User: What is the target, and where is the site?

Advisor: It is hypoxanthine phosphoribosyltransferase, a purine salvage enzyme, from Actinomycetes. The site spans helices, strands and loops, mixing nonpolar and charged side chains. Every structure and outcome here comes from computation, with nothing measured.

User: The target sequence is: MGTDSARGELARVLFTREQIRDRVRGLGAEITRDYRGRDLVVIGVLKGAAAFTVDLARAIDLPLAMDWAAVSTYGRGSTAGEPRLLKDVGEDLTGRDVLVVEDILDTGTTLAWLLARFREQSPASLHCCVLLRKPHAVAKPVEPRYVGFDITEHWVAGYGIDYAERHRNIEDIHEVRLPAAAPATSA

The starting minibinder, our initial baseline, is: QDADKFTTVSELKDDLLKAFKAGGDISGGIKSAADYAENSLDMENPEHIEAMADVLNSLAARR

The two are predicted to dock like this:
């Protein structure tokens, strides 16, 4: 059973379920201290951050509101390719303390776009929490207040994070290895 | 942009809840639902996204 070149295969475990659980508990404790007494709204970005956001919210020992957003990063039939909201938040963010939760911070361009839209509602505060931060993600538009893990791997999957719409259901986070071209069939 | 494979948003929510229950606890439920979502949800369909968000809210709301 060969792996399709577009699908990739799971390689080494980067973070086990237990490591993720421990880190999420730690993040929850930090957020609990920092947001005590505030009107906290936690917004998860679908689909990749679903597992992380639910686990994180249950690790925060504060009353909080939950909401979700989804963003498309391409435009069908358009050369602009500007992001658009597939799902906007239903919560009113005005004057509230908003924490946006994302699975991976890569370039930060899409997350910055989303944060700019939420800032138009004049929240009392607006920050983000990312489970994984890639090195290039610090280039510019987003400085996350909370980071689960810094990583050097380009492709990862598991814990709700997909590669080519696969592997979300794996409890650990793995590096994804793209199929190497066989020596005789370099592709 | 209707839900091409589902007759109602309610049926989609019911399927998601069943997948969550099959996983046992919250972590296992999210794993089971993520597997379901990879095979069944269209993330370009706003009704599918809304259904997923509604289910996740109900699972995360309790402290």
């Amino acid at each position: 059973m060969g792996t399709d070149s577009a699908r990739g295969e799971l390689a080494r475990v980067l973070f086990t379920r237990e490591q993720i659980r421990d880190r999420v508990r730690g993040l929850g404790a930090e957020i609990t201290r920092d947001y005590r007494g505030r009107d906290l709204v936690v917004i998860g970005v679908l689909k990749g951050a679903a597992a992380f956001t639910v686990d994180l919210a249950r690790a925060i020992d504060l009353p909080l509101a939950m909401d979700w957003a989804a963003v498309s990063t391409y435009g069908r039939g358009s050369t602009a390719g500007e992001p658009r909201l597939l799902k906007d938040v239903g919560e009113d963010l005005t004057g509230r303390d908003v924490l946006v939760v994302e699975d991976i911070l890569d370039t930060g361009t899409t997350l910055a776009w989303l944060l700019a839209r939420f800032r138009e509602q004049s929240p009392a505060s607006l920050h983000c929490c990312v489970l994984l931060r890639k090195p290039h993600a610090v280039a510019k538009p987003v400085e996350p207040r909370y980071v689960g893990f810094d990583i050097t791997e380009h492709w990862v999957a598991g814990y709700g994070i997909d590669y080519a719409e696969r592997h979300r259901n794996i409890e650990d986070i793995h590096e994804v290895r793209l199929p190497a071209a066989a020596p005789a069939t370099s592709a | 942009q209707d839900a091409d494979k589902f007759t109602t948003v309610s049926e989609l929510k019911d399927d998601l809840l069943k997948a969550f229950k099959a996983g046992g606890d919250i972590s296992g439920g999210i794993k089971s639902a993520a597997d379901y979502a990879e095979n069944s949800l269209d993330m370009e369909n706003p009704e599918h996204i809304e259904a997923m968000a509604d289910v996740l809210n109900s699972l995360a709301a309790r402290r």

Does combining binder substitutions E44M, E50Q, A53I and A60K reduce affinity for the target?

Advisor: Yes, predicted affinity decreases. These remove two acids and enlarge two alanines, but neither design docks convincingly, so contacts offer no explanation. The baseline stays.

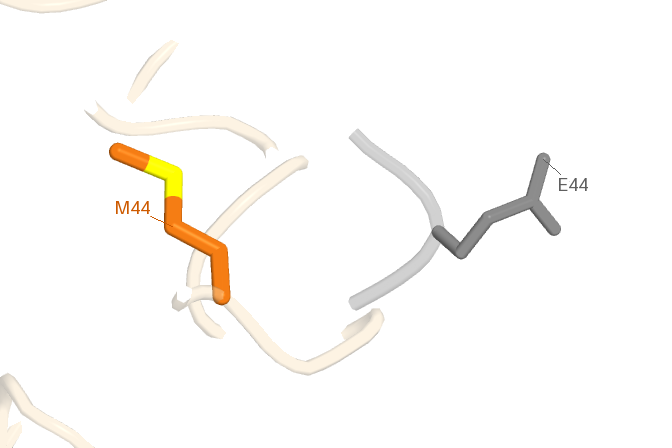
E44M, superimposed, with no target residue near enough to draw; in close-ups, old side chains are gray, new ones orange and target residues blue. Here and below, any dashes link polar atoms that lie close in one sampled model; the text goes by what most predictions agree on, which may be fewer bonds.

User: Assume P46F and E50I are introduced. Is binding predicted to drop?

Advisor: Yes, it is predicted to drop. Making helix 3 more hydrophobic still yields no reliable placement, so neither is kept.

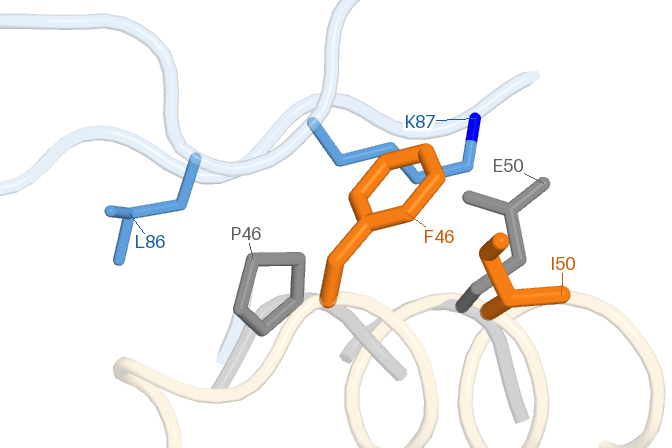
P46F and E50I with target L86 and K87.

User: Is the E44D, A60Q variant expected to keep, gain or lose binding?

Advisor: It is likely to lose binding. With a shorter loop acid and a polar residue in helix 3, the docking remains too uncertain to interpret. Both are discarded.

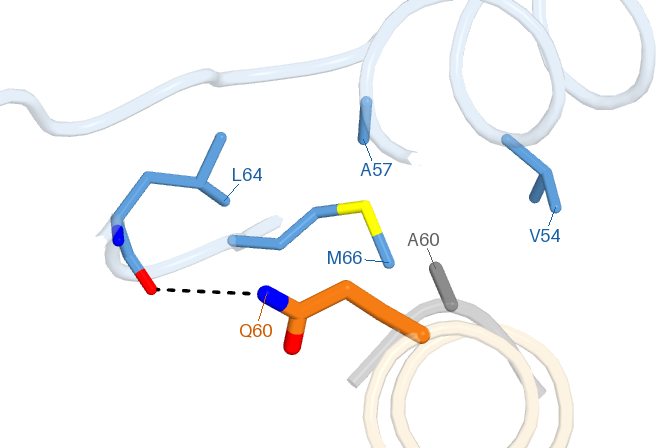
A60Q with target V54, A57, L64 and M66.

User: Indicate whether K31L with A37M raises, lowers or preserves binding.

Advisor: The pair raises predicted binding and becomes the baseline. A credible complex appears, with L31 in helix 2 resting against target A51, Y159, N169 and E171, and M37 grazing target K47. Added nonpolar surface may help seat the helix, though neither substitution can be credited alone.

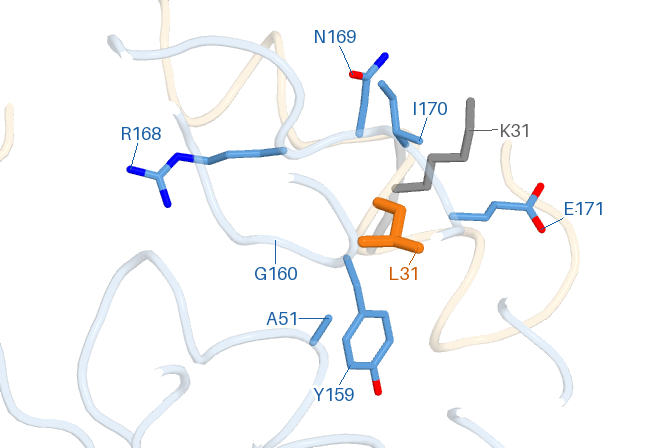
K31L with target A51, Y159, N169 and E171.

User: Does E50M with A53V reduce affinity?

Advisor: No, predicted affinity seems steady. In helix 3, position 50 trades its salt bridge to target K87 for packing, while V53 keeps alanine's contact with target W68 and also reaches K87. Packing may offset the lost charge pair. The baseline is unchanged.

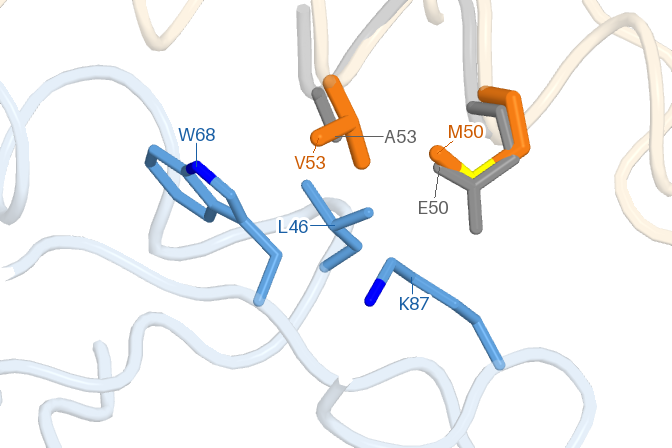
E50M and A53V with target L46, W68 and K87.

User: Suppose L31M and N57F are introduced. Is binding predicted to drop?

Advisor: Yes, it is predicted to drop sharply, and the complex is no longer placed reliably. Phenylalanine cannot replace N57's hydrogen bond to target W68, a plausible cause, although L31's packing may also be disturbed. Neither is kept.

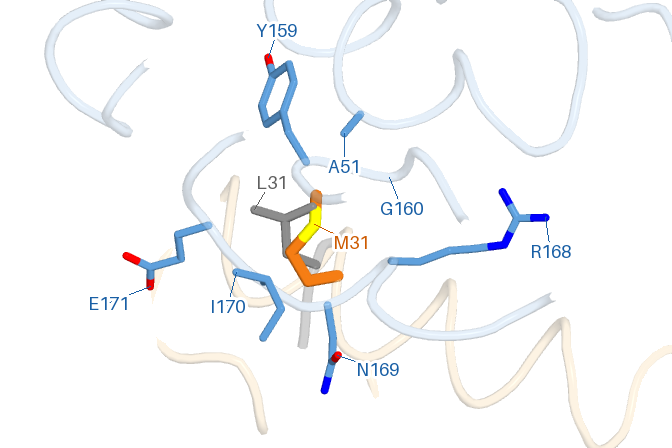
L31M with target A51, Y159, N169 and E171.

User: Is the L56H variant expected to keep, gain or lose binding?

Advisor: It is likely to lose a great deal. L56, in helix 3, lies against target A50, V54 and W68, and with histidine no dependable pose remains. A polar ring probably suits this hydrophobic patch poorly, so leucine stays.

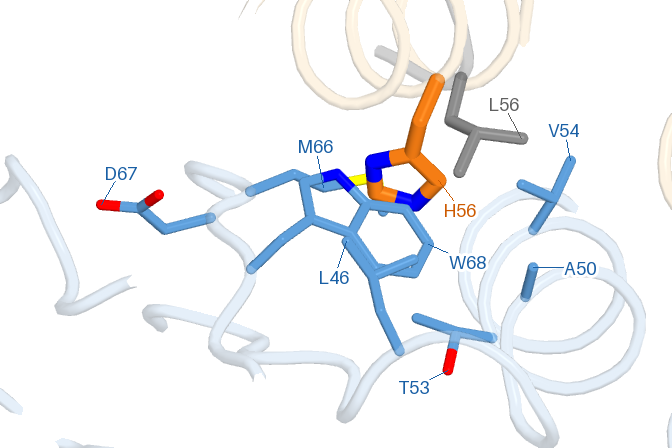
L56H, superimposed, with target A50, V54 and W68.

User: Does N57H raise, lower or preserve binding?

Advisor: It lowers predicted binding. Histidine gives up the hydrogen bond to target W68, instead packing against target M66 and bonding to its backbone. Binder L56 also loses target V54, suggesting that the larger ring shifts helix 3. Asparagine stays.

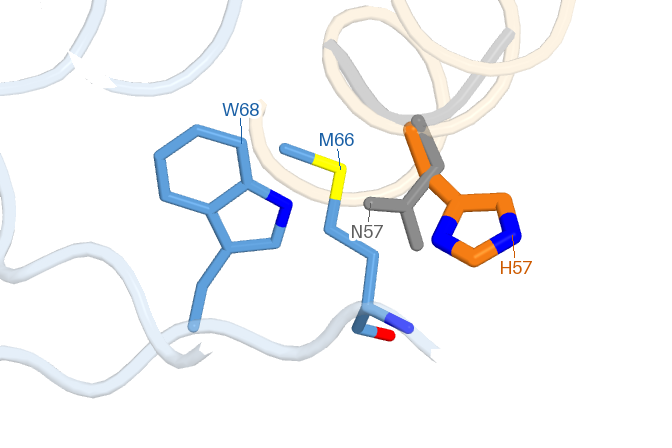
N57H with target M66 and W68.

User: Does D35A reduce affinity?

Advisor: No, predicted affinity increases, making this the baseline. The helix 2 aspartate only brushes target N169, whereas alanine packs against both R168 and N169. Binder E38 gains a backbone hydrogen bond with target K47, though binder I26 and I30 lose contacts. A small, uncharged residue may let the helix settle against the target loop.

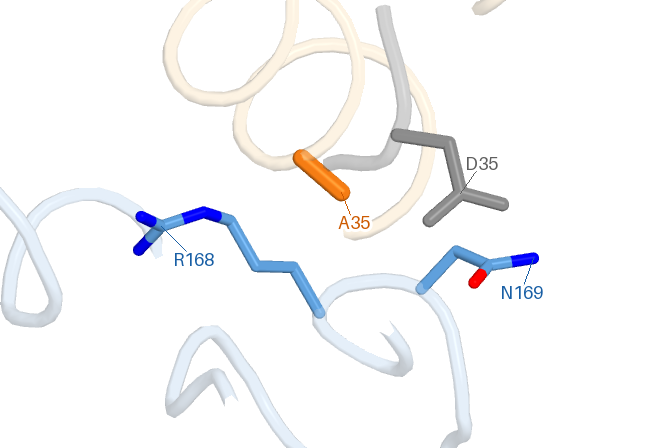
D35A, superimposed, with target R168 and N169.

User: Assume G28A, L31K, A53S and R62L are introduced together. Is binding predicted to drop?

Advisor: No, it is predicted to rise, and all four enter the baseline. A28 loses glycine's faint contact with target R17, and K31 keeps target E171 while exchanging Y159 for N169. S53 still meets target W68, and L62 retains the backbone hydrogen bond to target R58. Binder I26 and I30 regain contacts. Alanine might steady helix 2, and removing arginine might ease repulsion near R58, but neither effect is isolated.

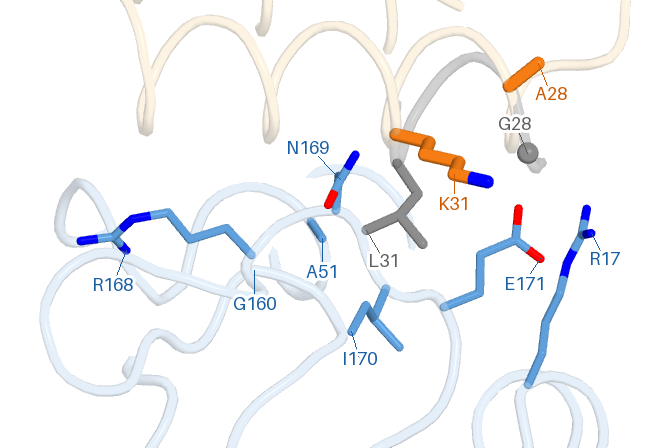
L31K and G28A with target R17, A51, N169 and E171.

User: Is the E38D, N57T variant expected to keep, gain or lose binding?

Advisor: It is likely to gain binding, and becomes the baseline. In helix 2, D38 retains glutamate's hydrogen bonds to the backbone of target H167 and R168 and adds a salt bridge to R168, despite nearing the acidic target E165. T57 preserves the contacts with target M66 and W68, and binder S53 gains a backbone hydrogen bond with W68. Either compact polar residue could be improving the fit.

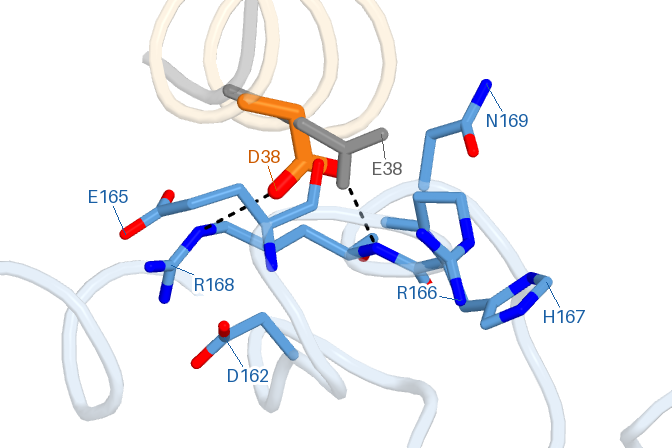
E38D with target E165, R166, H167 and R168.

User: Indicate whether A34E, L41Y, E44R and A60E together raise, lower or preserve binding.

Advisor: They greatly lower predicted binding, leaving no trustworthy pose, and are discarded. In the baseline, A34 fits against target R168 and N169, L41 against target K47, and A60 against target V54 and M66, while E44 pairs with target R84. Crowding, charge reversal or an acid on a nonpolar patch could each be responsible.

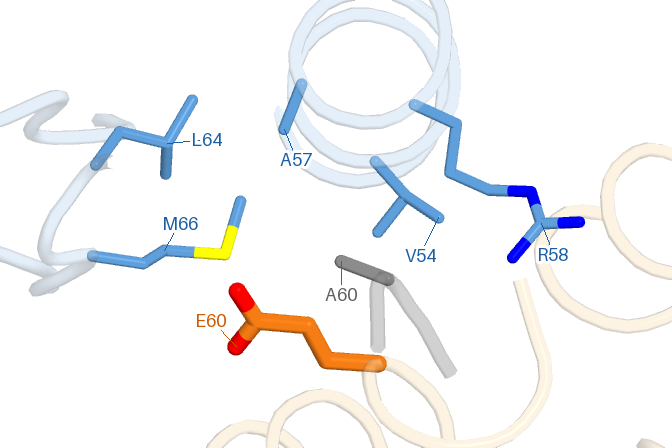
A60E, superimposed, with target V54, A57, R58 and M66.

User: Does K31L with E50Q reduce affinity?

Advisor: Yes, predicted affinity decreases, so the baseline holds. L31 adds target Y159 and N169 to lysine's E171 contact, and position 50 only skims target K87 either way. Binder D38 gains a salt bridge to target K47 but loses its hydrogen bond to the target H167 backbone, which may contribute.

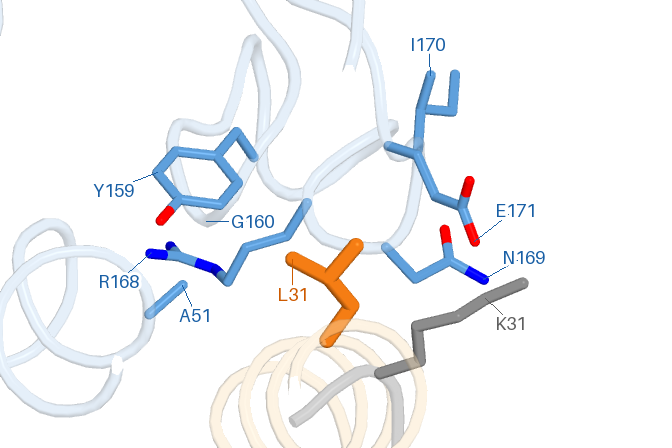
K31L with target Y159, N169 and E171.

User: Suppose K31L comes with A34V. Is binding predicted to drop?

Advisor: Yes, it is predicted to drop. L31 again broadens its contacts, but V34 makes only glancing ones where alanine packs against target R168 and N169. Binder M37 also loses target K47 and A50. Branched valine may be too bulky here, and neither substitution is kept.

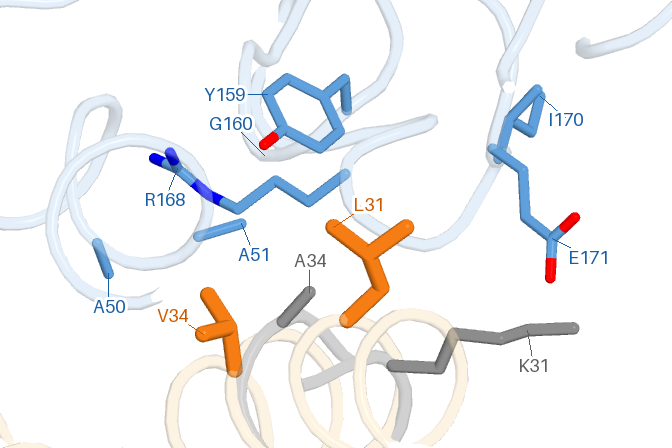
K31L and A34V with target A50, A51, R168 and E171.

User: Is K31L alone expected to keep, gain or lose binding?

Advisor: It is likely to keep it. Leucine touches target N169 as well as E171 without clear benefit, so lysine stays. This suggests that the two preceding losses depend on E50Q and A34V.

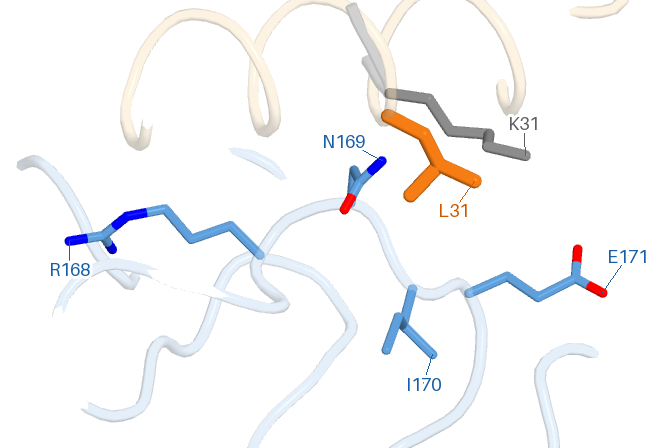
K31L with target R168, N169, I170 and E171.

User: Which design is best overall?

Advisor: The baseline established by E38D and N57T, which is predicted to bind far better than the start, with a confidently modelled interface. It carries G28A, D35A, A37M, E38D, A53S, N57T and R62L.

Its sequence is: QDADKFTTVSELKDDLLKAFKAGGDISAGIKSAAAYMDNSLDMENPEHIEAMSDVLTSLAALR

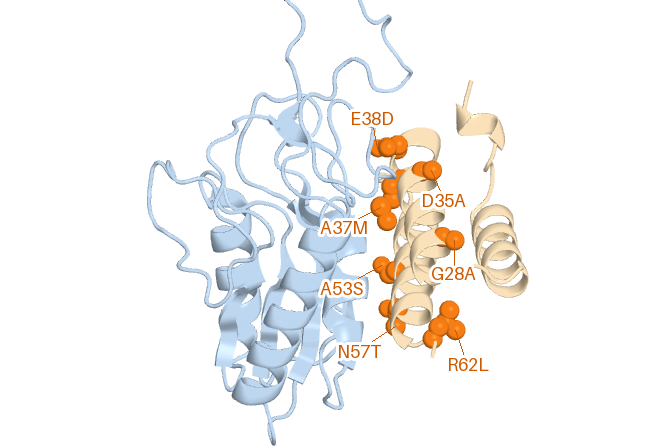
The final complex, target pale blue and binder pale orange, with side chains differing from the start as orange spheres.

User: What does this target want from a binder?

Advisor: The predictions favor two helices and their connecting loop lying across the site. Helix 3 needs a hydrophobic residue such as L56 against target A50, V54 and W68, with a compact hydrogen-bonding residue at 57 and small ones at 53 and 60 alongside.

In helix 2, they favor alanines at 34 and 35, an acid at 38 engaging target H167 and R168, and nonpolar I30 and M37 on the target's helical surface. Position 31 accepts lysine or leucine. In the loop, L41 and M43 pack against target K47, and E44 pairs with target R84.

The predictions discourage a polar ring at 56, large rings at 57 and probably extra bulk at 34. Glutamine at 50, larger polar residues at 60 and charge reversal at 44 are also suspect, though they appear only in combinations.